The target is the IIA component of a bacterial cellobiose-specific PTS system.

Target sequence: MNSEKLQQIAFELILSSGDARTLVHEAFKKMREDQFNEADEKINAANDSIVQAHKAQTGLLQSYANGDKIEMEILMVHAQDHLMTTITLKEVAAELLLMYQKNFELVK

Starting binder: SEREEVVKSGLYDAVMAGGKFLGMSPAEAEALFRKLVAKPVSKIRAFMAEARQVMDEKGKYSDEETKARVRKIIAKYLQ

Computed backbone of the complex, before any changes:
């Protein structure tokens, strides 16, 4: 895999992960406003962005498995951290939505 | 605000990676970041969304066409 392709992957990964992270934060806002359907929609949209970022990551791992030499740069390392923390944040948001819904039912 | 910091941090990462993809030096990418981060958060989000769309569509275009489309978006948001 050449350097230009790696730069393209890093850019895609950062853009998709950033979009997903923004959507998760919007979901938290909707949860606080008791708008649970909208929160769920934001979490689902975030998941779609994560899937796209994950495909780019999988492509990189497949090139490595095929024996390609891959030049790792600090931006790619940072981009992978961004993706992994975003995945975790989305999973936490999904659990928090369930807690907000349960609390709303108990208090109403 | 915490949301603004998330958006601005995402912008920095995107500009450094996108700048490298476009052939910018790190100094040029940082200068671009300083111009974009000064925009209202709504404009930063719009820029990021358009850049994302261009990269989602990259399979329809050559690498050079994709770079040109990214440069057009940058020029649009620097106005």
């Amino acid at each position: 895999m050449n350097s230009e392709k790696l730069q393209q992957i890093a850019f895609e990964l950062i853009l998709s992960s950033g979009d997903a992270r923004t959507l998760v934060h919007e979901a938290f806002k909707k949860m606080r406003e008791d708008q649970f359907n909208e929160a769920d929609e934001k979490i689902n949209a975030a998941n779609d962005s994560i899937v796209q970022a994950h495909k780019a990551q999988t492509g990189l791992l497949q090139s490595y498995a095929n024996g390609d030499k891959i030049e790792m740069e600090i931006l790619m390392v940072h981009a992978q951290d961004h993706l992994m923390t975003t995945i975790t944040l989305k999973e936490v948001a999904a659990e928090l939505l369930l807690m907000y819904q349960k609390n709303f039912e108990l208090v109403k | 605000s915490e949301r603004e910091e998330v958006v601005k941090s995402g912008l920095y990462d995107a500009v450094m990676a996108g700048g490298k993809f476009l052939g910018m030096s790190p100094a040029e990418a940082e200068a671009l970041f300083r111009k974009l981060v000064a925009k209202p958060v709504s404009k930063i989000r719009a820029f990021m969304a358009e850049a994302r769309q261009v990269m989602d569509e990259k399979g329809k275009y050559s690498d050079e066409e994709t770079k040109a489309r990214v440069r057009k978006i940058i020029a649009k948001y620097l106005q």

All structures and binding effects here are computed rather than measured, and may be mistaken.

## Mutant 1

What happens when R3H and A17L enter helix 1 of the starting binder, our first reference?

Prediction: Binding is reduced in the model, and both mutations are dropped. In the reference, binder Arg3 hydrogen-bonds to the backbone of target His25, and binder Ala17 rests against target Phe11. The mutant cannot be placed reliably on the target. Leucine may crowd Phe11, but neither mutation can be blamed alone.

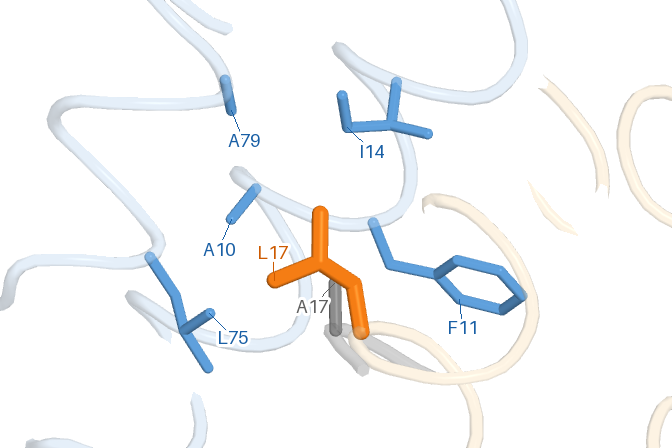
A17L is shown near target Phe11, Ile14 and Leu75, with the old side chain gray, the new one orange and target residues blue. Only one of the repeated predictions is pictured each time, with dashes for its possible hydrogen bonds; some don't hold up in repeat predictions, and the text doesn't count them.

## Mutant 2

What does a charge reversal in helix 3, D56K, do?

Prediction: Predicted binding is greatly improved, and this becomes the reference. Binder Asp56 only grazes target Gln52, whereas the longer lysine lies against it. Elsewhere, binder Val7 and Ala14 gain contacts with target Thr22 and Leu15, and binder Arg45 gains a salt bridge to target Asp19, though some other contacts are lost. A positive charge plausibly suits a target surface bearing Glu12 and Asp19.

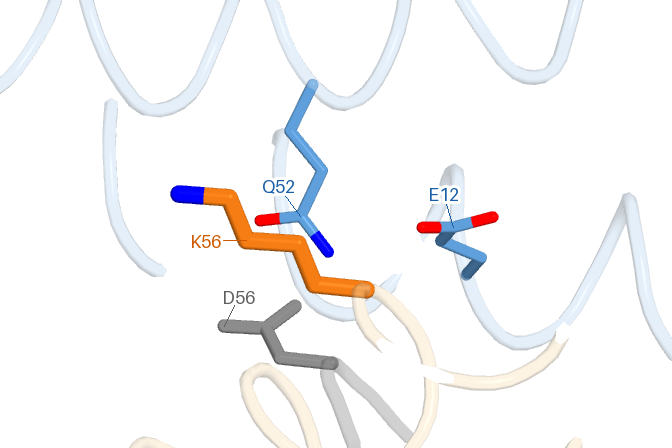
D56K is shown with target Glu12 and Gln52.

## Mutant 3

How does the binder respond to R52S in helix 3?

Prediction: The mutation is predicted to be neutral, so the reference stays. Binder Arg52 touches target Leu15, Ser16 and Gln52 and forms a salt bridge with Asp19. Serine keeps the Leu15 contact and hydrogen-bonds to Asp19. Binder Lys56 takes over the salt bridge, which may compensate.

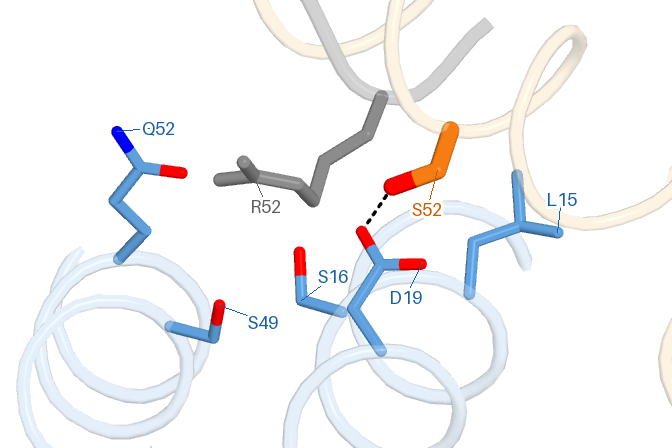
R52S is shown with target Leu15, Ser16, Asp19 and Gln52.

## Mutant 4

What if G18Y puts an aromatic ring into helix 1?

Prediction: The mutant is far less likely to bind, by the model, and is set aside. Binder Gly18 just brushes target Phe11, and with tyrosine no dependable bound arrangement emerges. Glycine probably leaves room for the target's ring that a bulky side chain would take away.

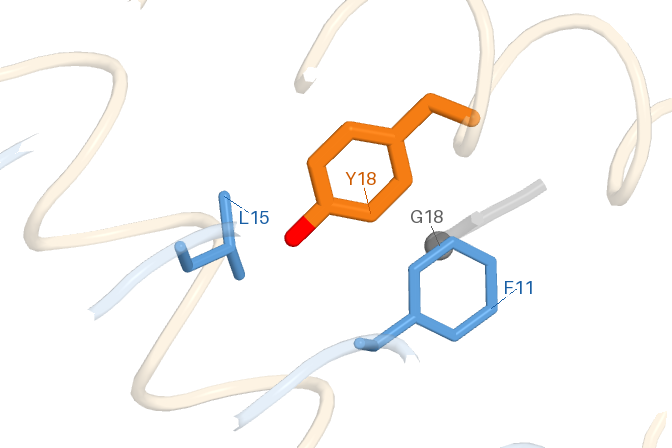
G18Y is shown with target Phe11 and Leu15.

## Mutant 5

What follows from R45E, a charge reversal in helix 3?

Prediction: Predicted binding is essentially unchanged, and the reference stands. Binder Arg45 forms salt bridges with target Asp19 and Glu26 and touches Thr22. Glutamate gives these up and sits near the like charge of Glu26. The contacts do not explain why this is tolerated.

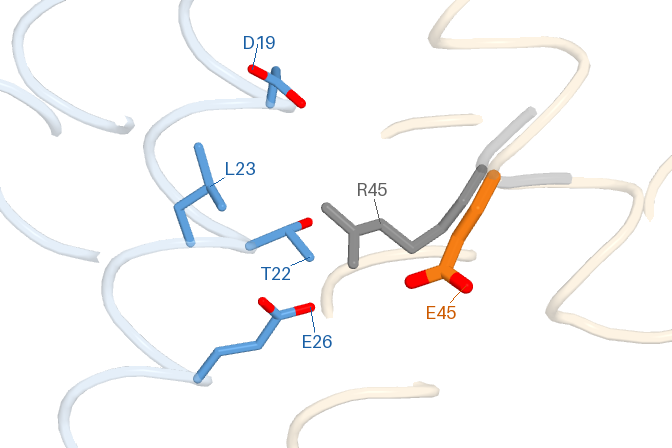
R45E is shown with target Asp19, Thr22 and Glu26.

## Mutant 6

How does D63I, in helix 4, fare?

Prediction: It outperforms the reference in silico and replaces it. Binder Asp63 pairs with target Lys5 but also lies near the negative target Glu4. Isoleucine nestles against target Glu4 and Gln8. Relief of repulsion and added packing may outweigh the loss of that pair and of a salt bridge between binder Lys20 and target Glu73.

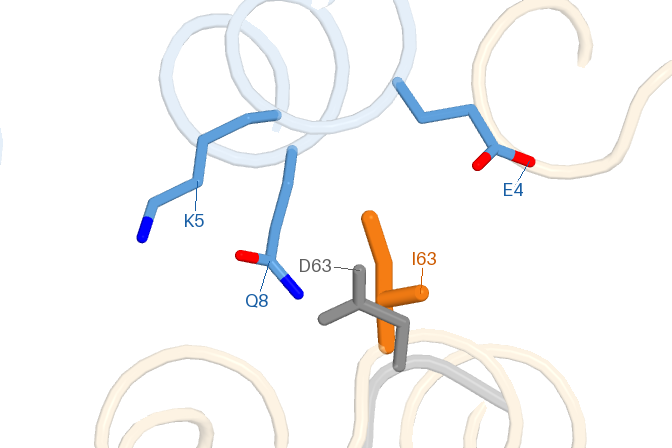
D63I is shown with target Glu4, Lys5 and Gln8.

## Mutant 7

What do R3I and D13E do together in helix 1?

Prediction: The pair is predicted to be beneficial, and both join the reference. Binder Arg3, by now paired with target Glu26, gives way to an isoleucine lying against target His25 and Glu26. Binder Asp13 hydrogen-bonds to target His78 and His82, while the longer glutamate keeps the His78 bond and leans on His82. Binder Glu2 also gains a salt bridge to target Arg32. The credit cannot be divided between the mutations.

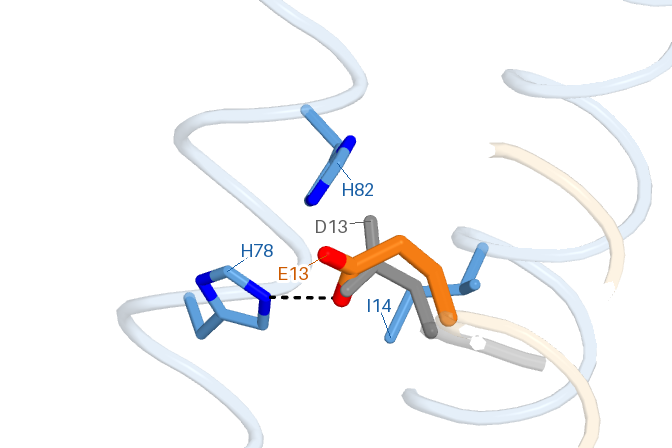
D13E is shown with target Ile14, His78 and His82.

## Mutant 8

Does a larger hydrophobic side chain in helix 3, A51L, make a difference?

Prediction: Modelled binding stays about the same, and alanine is retained. Either binder residue contacts target Leu15. With leucine, a few other contacts disappear, including that of binder Ala14 with Leu15, so the bulk may merely redistribute the packing.

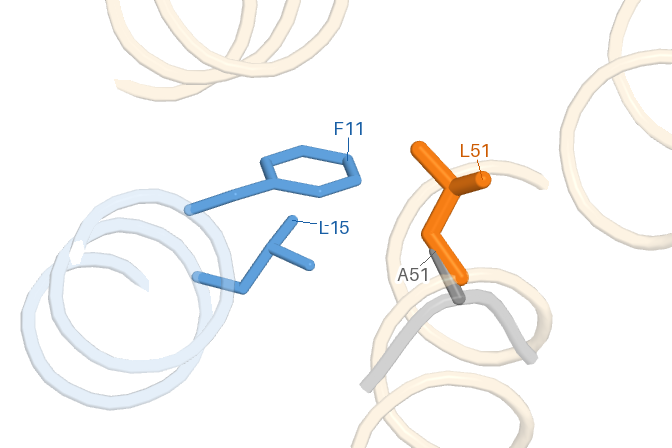
A51L is shown with target Phe11 and Leu15.

## Mutant 9

What comes of exchanging an acid for a ring in helix 1, with E13Y?

Prediction: The mutation is predicted to be deleterious and is not kept. Tyrosine lies against target His78, but lacks binder Glu13's hydrogen bond to it and its contact with target His82. These histidines appear to suit a flexible carboxylate better than an aromatic ring.

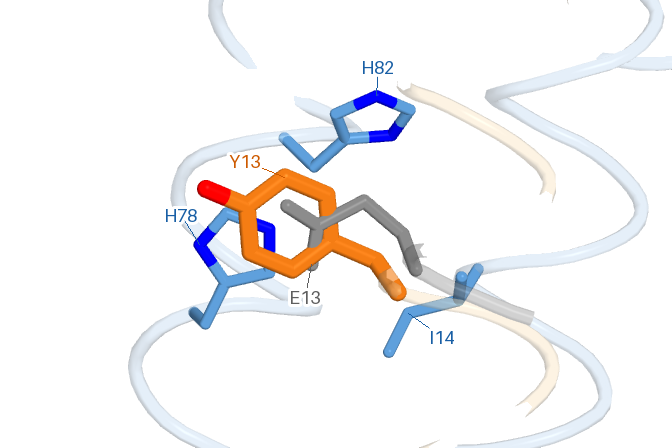
E13Y is shown with target Ile14, His78 and His82.

## Mutant 10

What if E2Q and E13T make two helix 1 acids neutral?

Prediction: The mutant underperforms in silico, leaving the reference in place. Binder Glu2 hydrogen-bonds to target His25 and pairs with target Arg32, while glutamine scarcely reaches either. Binder Thr13 touches target Ile14 in place of His78 and His82. Either loss of polar contacts, or both, could be responsible.

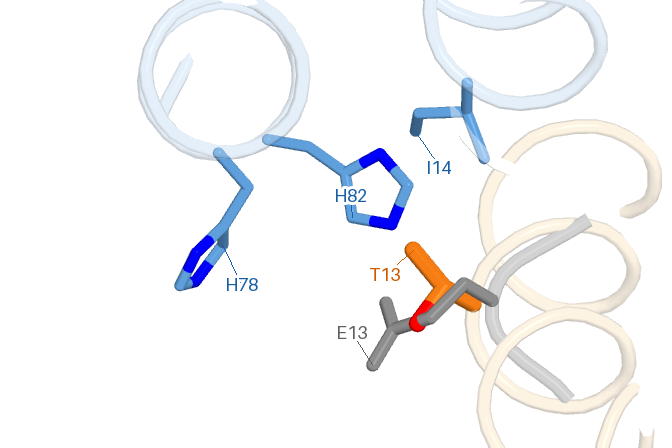
E13T is shown with target Ile14, His78 and His82.

## Mutant 11

How does R52N, placing an amide in helix 3, compare with the reference?

Prediction: The two perform about equally in silico, so arginine stays. Binder Asn52 touches target Leu15 and hydrogen-bonds to its backbone, but loses arginine's links to target Ser16, Asp19 and Gln52. As with serine, those links look dispensable.

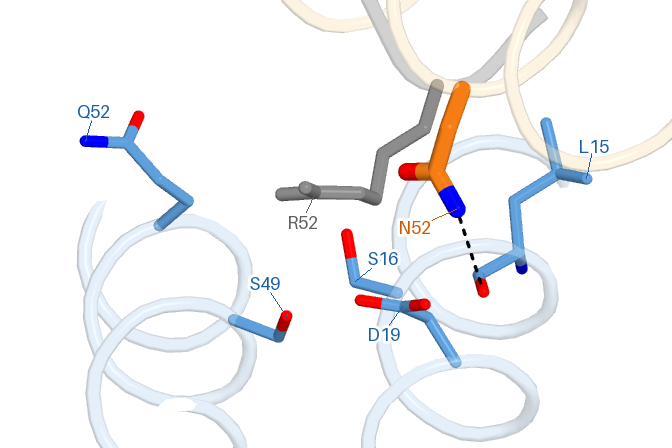
R52N is shown with target Leu15, Ser16, Asp19 and Gln52.

## Mutant 12

And what of the same exchange earlier in helix 3, R45N?

Prediction: The effect is predicted to be neutral, and the mutation is not adopted. Binder Arg45 has a salt bridge to target Glu26, whereas asparagine makes no lasting target contact. Together with R45E, this suggests that the bridge contributes little.

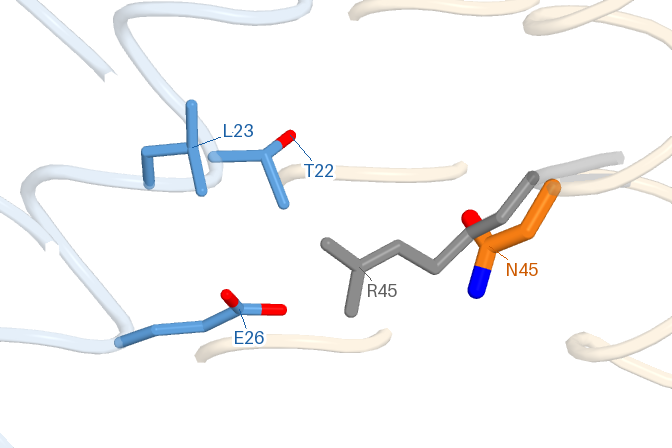
R45N is shown with target Thr22, Leu23 and Glu26.

## Mutant 13

What is the effect of E64F in helix 4?

Prediction: Computed binding is about unchanged, and the reference holds. Binder Glu64 lies near the like charge of target Glu4. Phenylalanine removes that charge but finds no stable partner, although binder Lys67 now rests against Glu4. Any repulsion at position 64 seems minor.

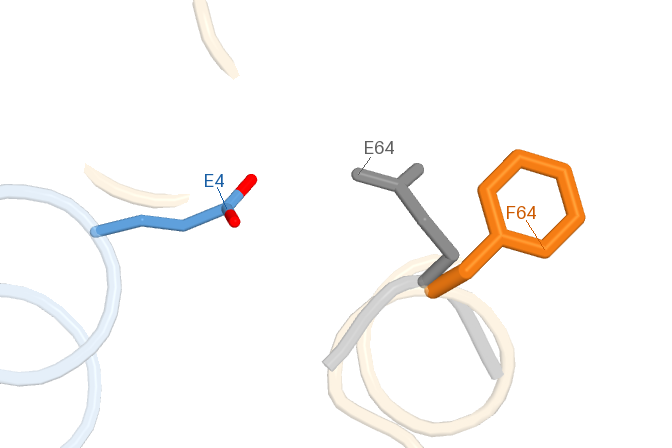
E64F is shown with target Glu4.

## Mutant 14

Does it matter if T66I makes helix 4 more hydrophobic?

Prediction: By the model, the mutant is about as likely to bind as the reference, which is retained. Threonine and isoleucine alike only skim target Gln8, so this binder position is probably too peripheral for the exchange to count.

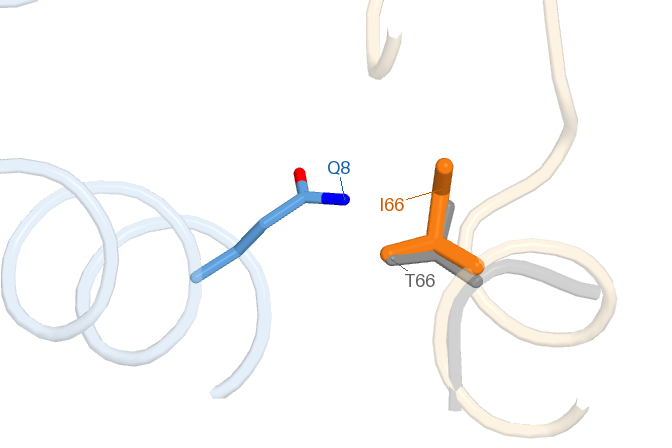
T66I is shown with target Gln8.

## Mutant 15

What happens when V6Q brings a polar side chain into helix 1?

Prediction: Predicted binding hardly moves, and valine stays. Binder Val6 sits against target Arg21, Thr22 and His25. Glutamine keeps the latter two contacts, which may be enough on this fairly polar patch.

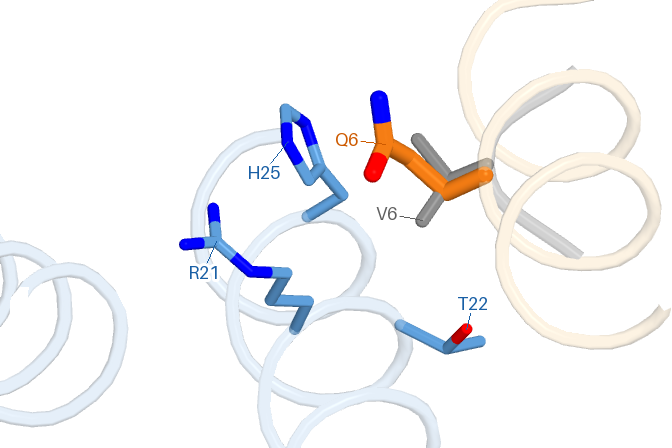
V6Q is shown with target Arg21, Thr22 and His25.

## Mutant 16

How do two glutamines, E13Q in helix 1 and M55Q in helix 3, affect the binder?

Prediction: Predicted binding is reduced, and neither is carried forward. Binder Gln13 keeps the hydrogen bond to target His78 but loses the His82 contact. Binder Met55 spans target Gln8, Phe11, Glu12 and Leu15, while glutamine reaches only Phe11 and Glu12. The cost could come from the lost charge, the poorer hydrophobic fit, or both.

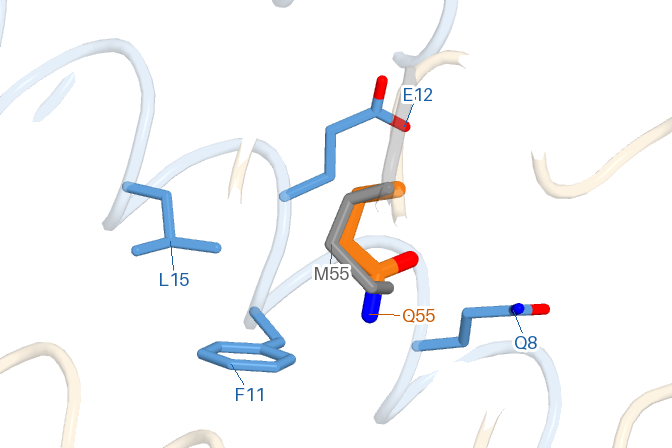
M55Q is shown with target Gln8, Phe11, Glu12 and Leu15.

## Mutant 17

What results from replacing two lysines, with K20V in helix 1 and K58A in helix 3?

Prediction: The combination is predicted to be neutral and is not taken up. Binder Val20 preserves lysine's contacts with target Gln7 and Leu75. Binder Ala58 loses the salt bridge to target Glu12 and most of the contact with Gln8. Neither charge seems essential, though opposing effects could cancel.

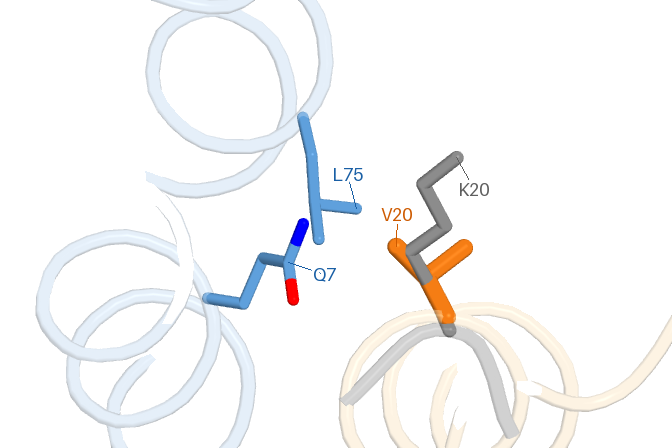
K20V is shown with target Gln7 and Leu75.

## What the predictions favor

The best design overall is mutant 7, which carries R3I, D13E, D56K and D63I. It far outperforms the start in silico, and its interface is modelled with confidence.

Final binder: SEIEEVVKSGLYEAVMAGGKFLGMSPAEAEALFRKLVAKPVSKIRAFMAEARQVMKEKGKYSIEETKARVRKIIAKYLQ

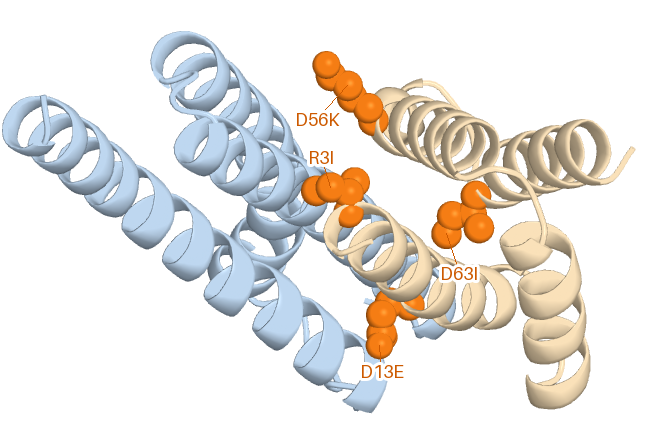
The final complex is shown with the target pale blue, the binder pale orange and side chains that differ from the start as orange spheres.

The predictions favor a close hydrophobic fit around target Phe11 and Leu15, supplied by binder Ala14, Ala17, Phe21, Met48, Ala51, Met55 and Val70. Around this core, they favor lysine at binder position 56, near target Glu12 and Gln52, isoleucine at 63 beside target Glu4, and glutamate at 13 facing target His78 and His82. Binder Glu2, Ile3 and Met55 also look useful, though they are changed only in double mutants.

Binder positions 6, 20, 45, 51, 52, 58, 64 and 66 tolerate the replacements tried, even where a salt bridge disappears. For predicted binding, the things to avoid are bulk at binder position 18 and possibly 17, acids at 56 and 63, and tyrosine, or perhaps any uncharged side chain, at 13.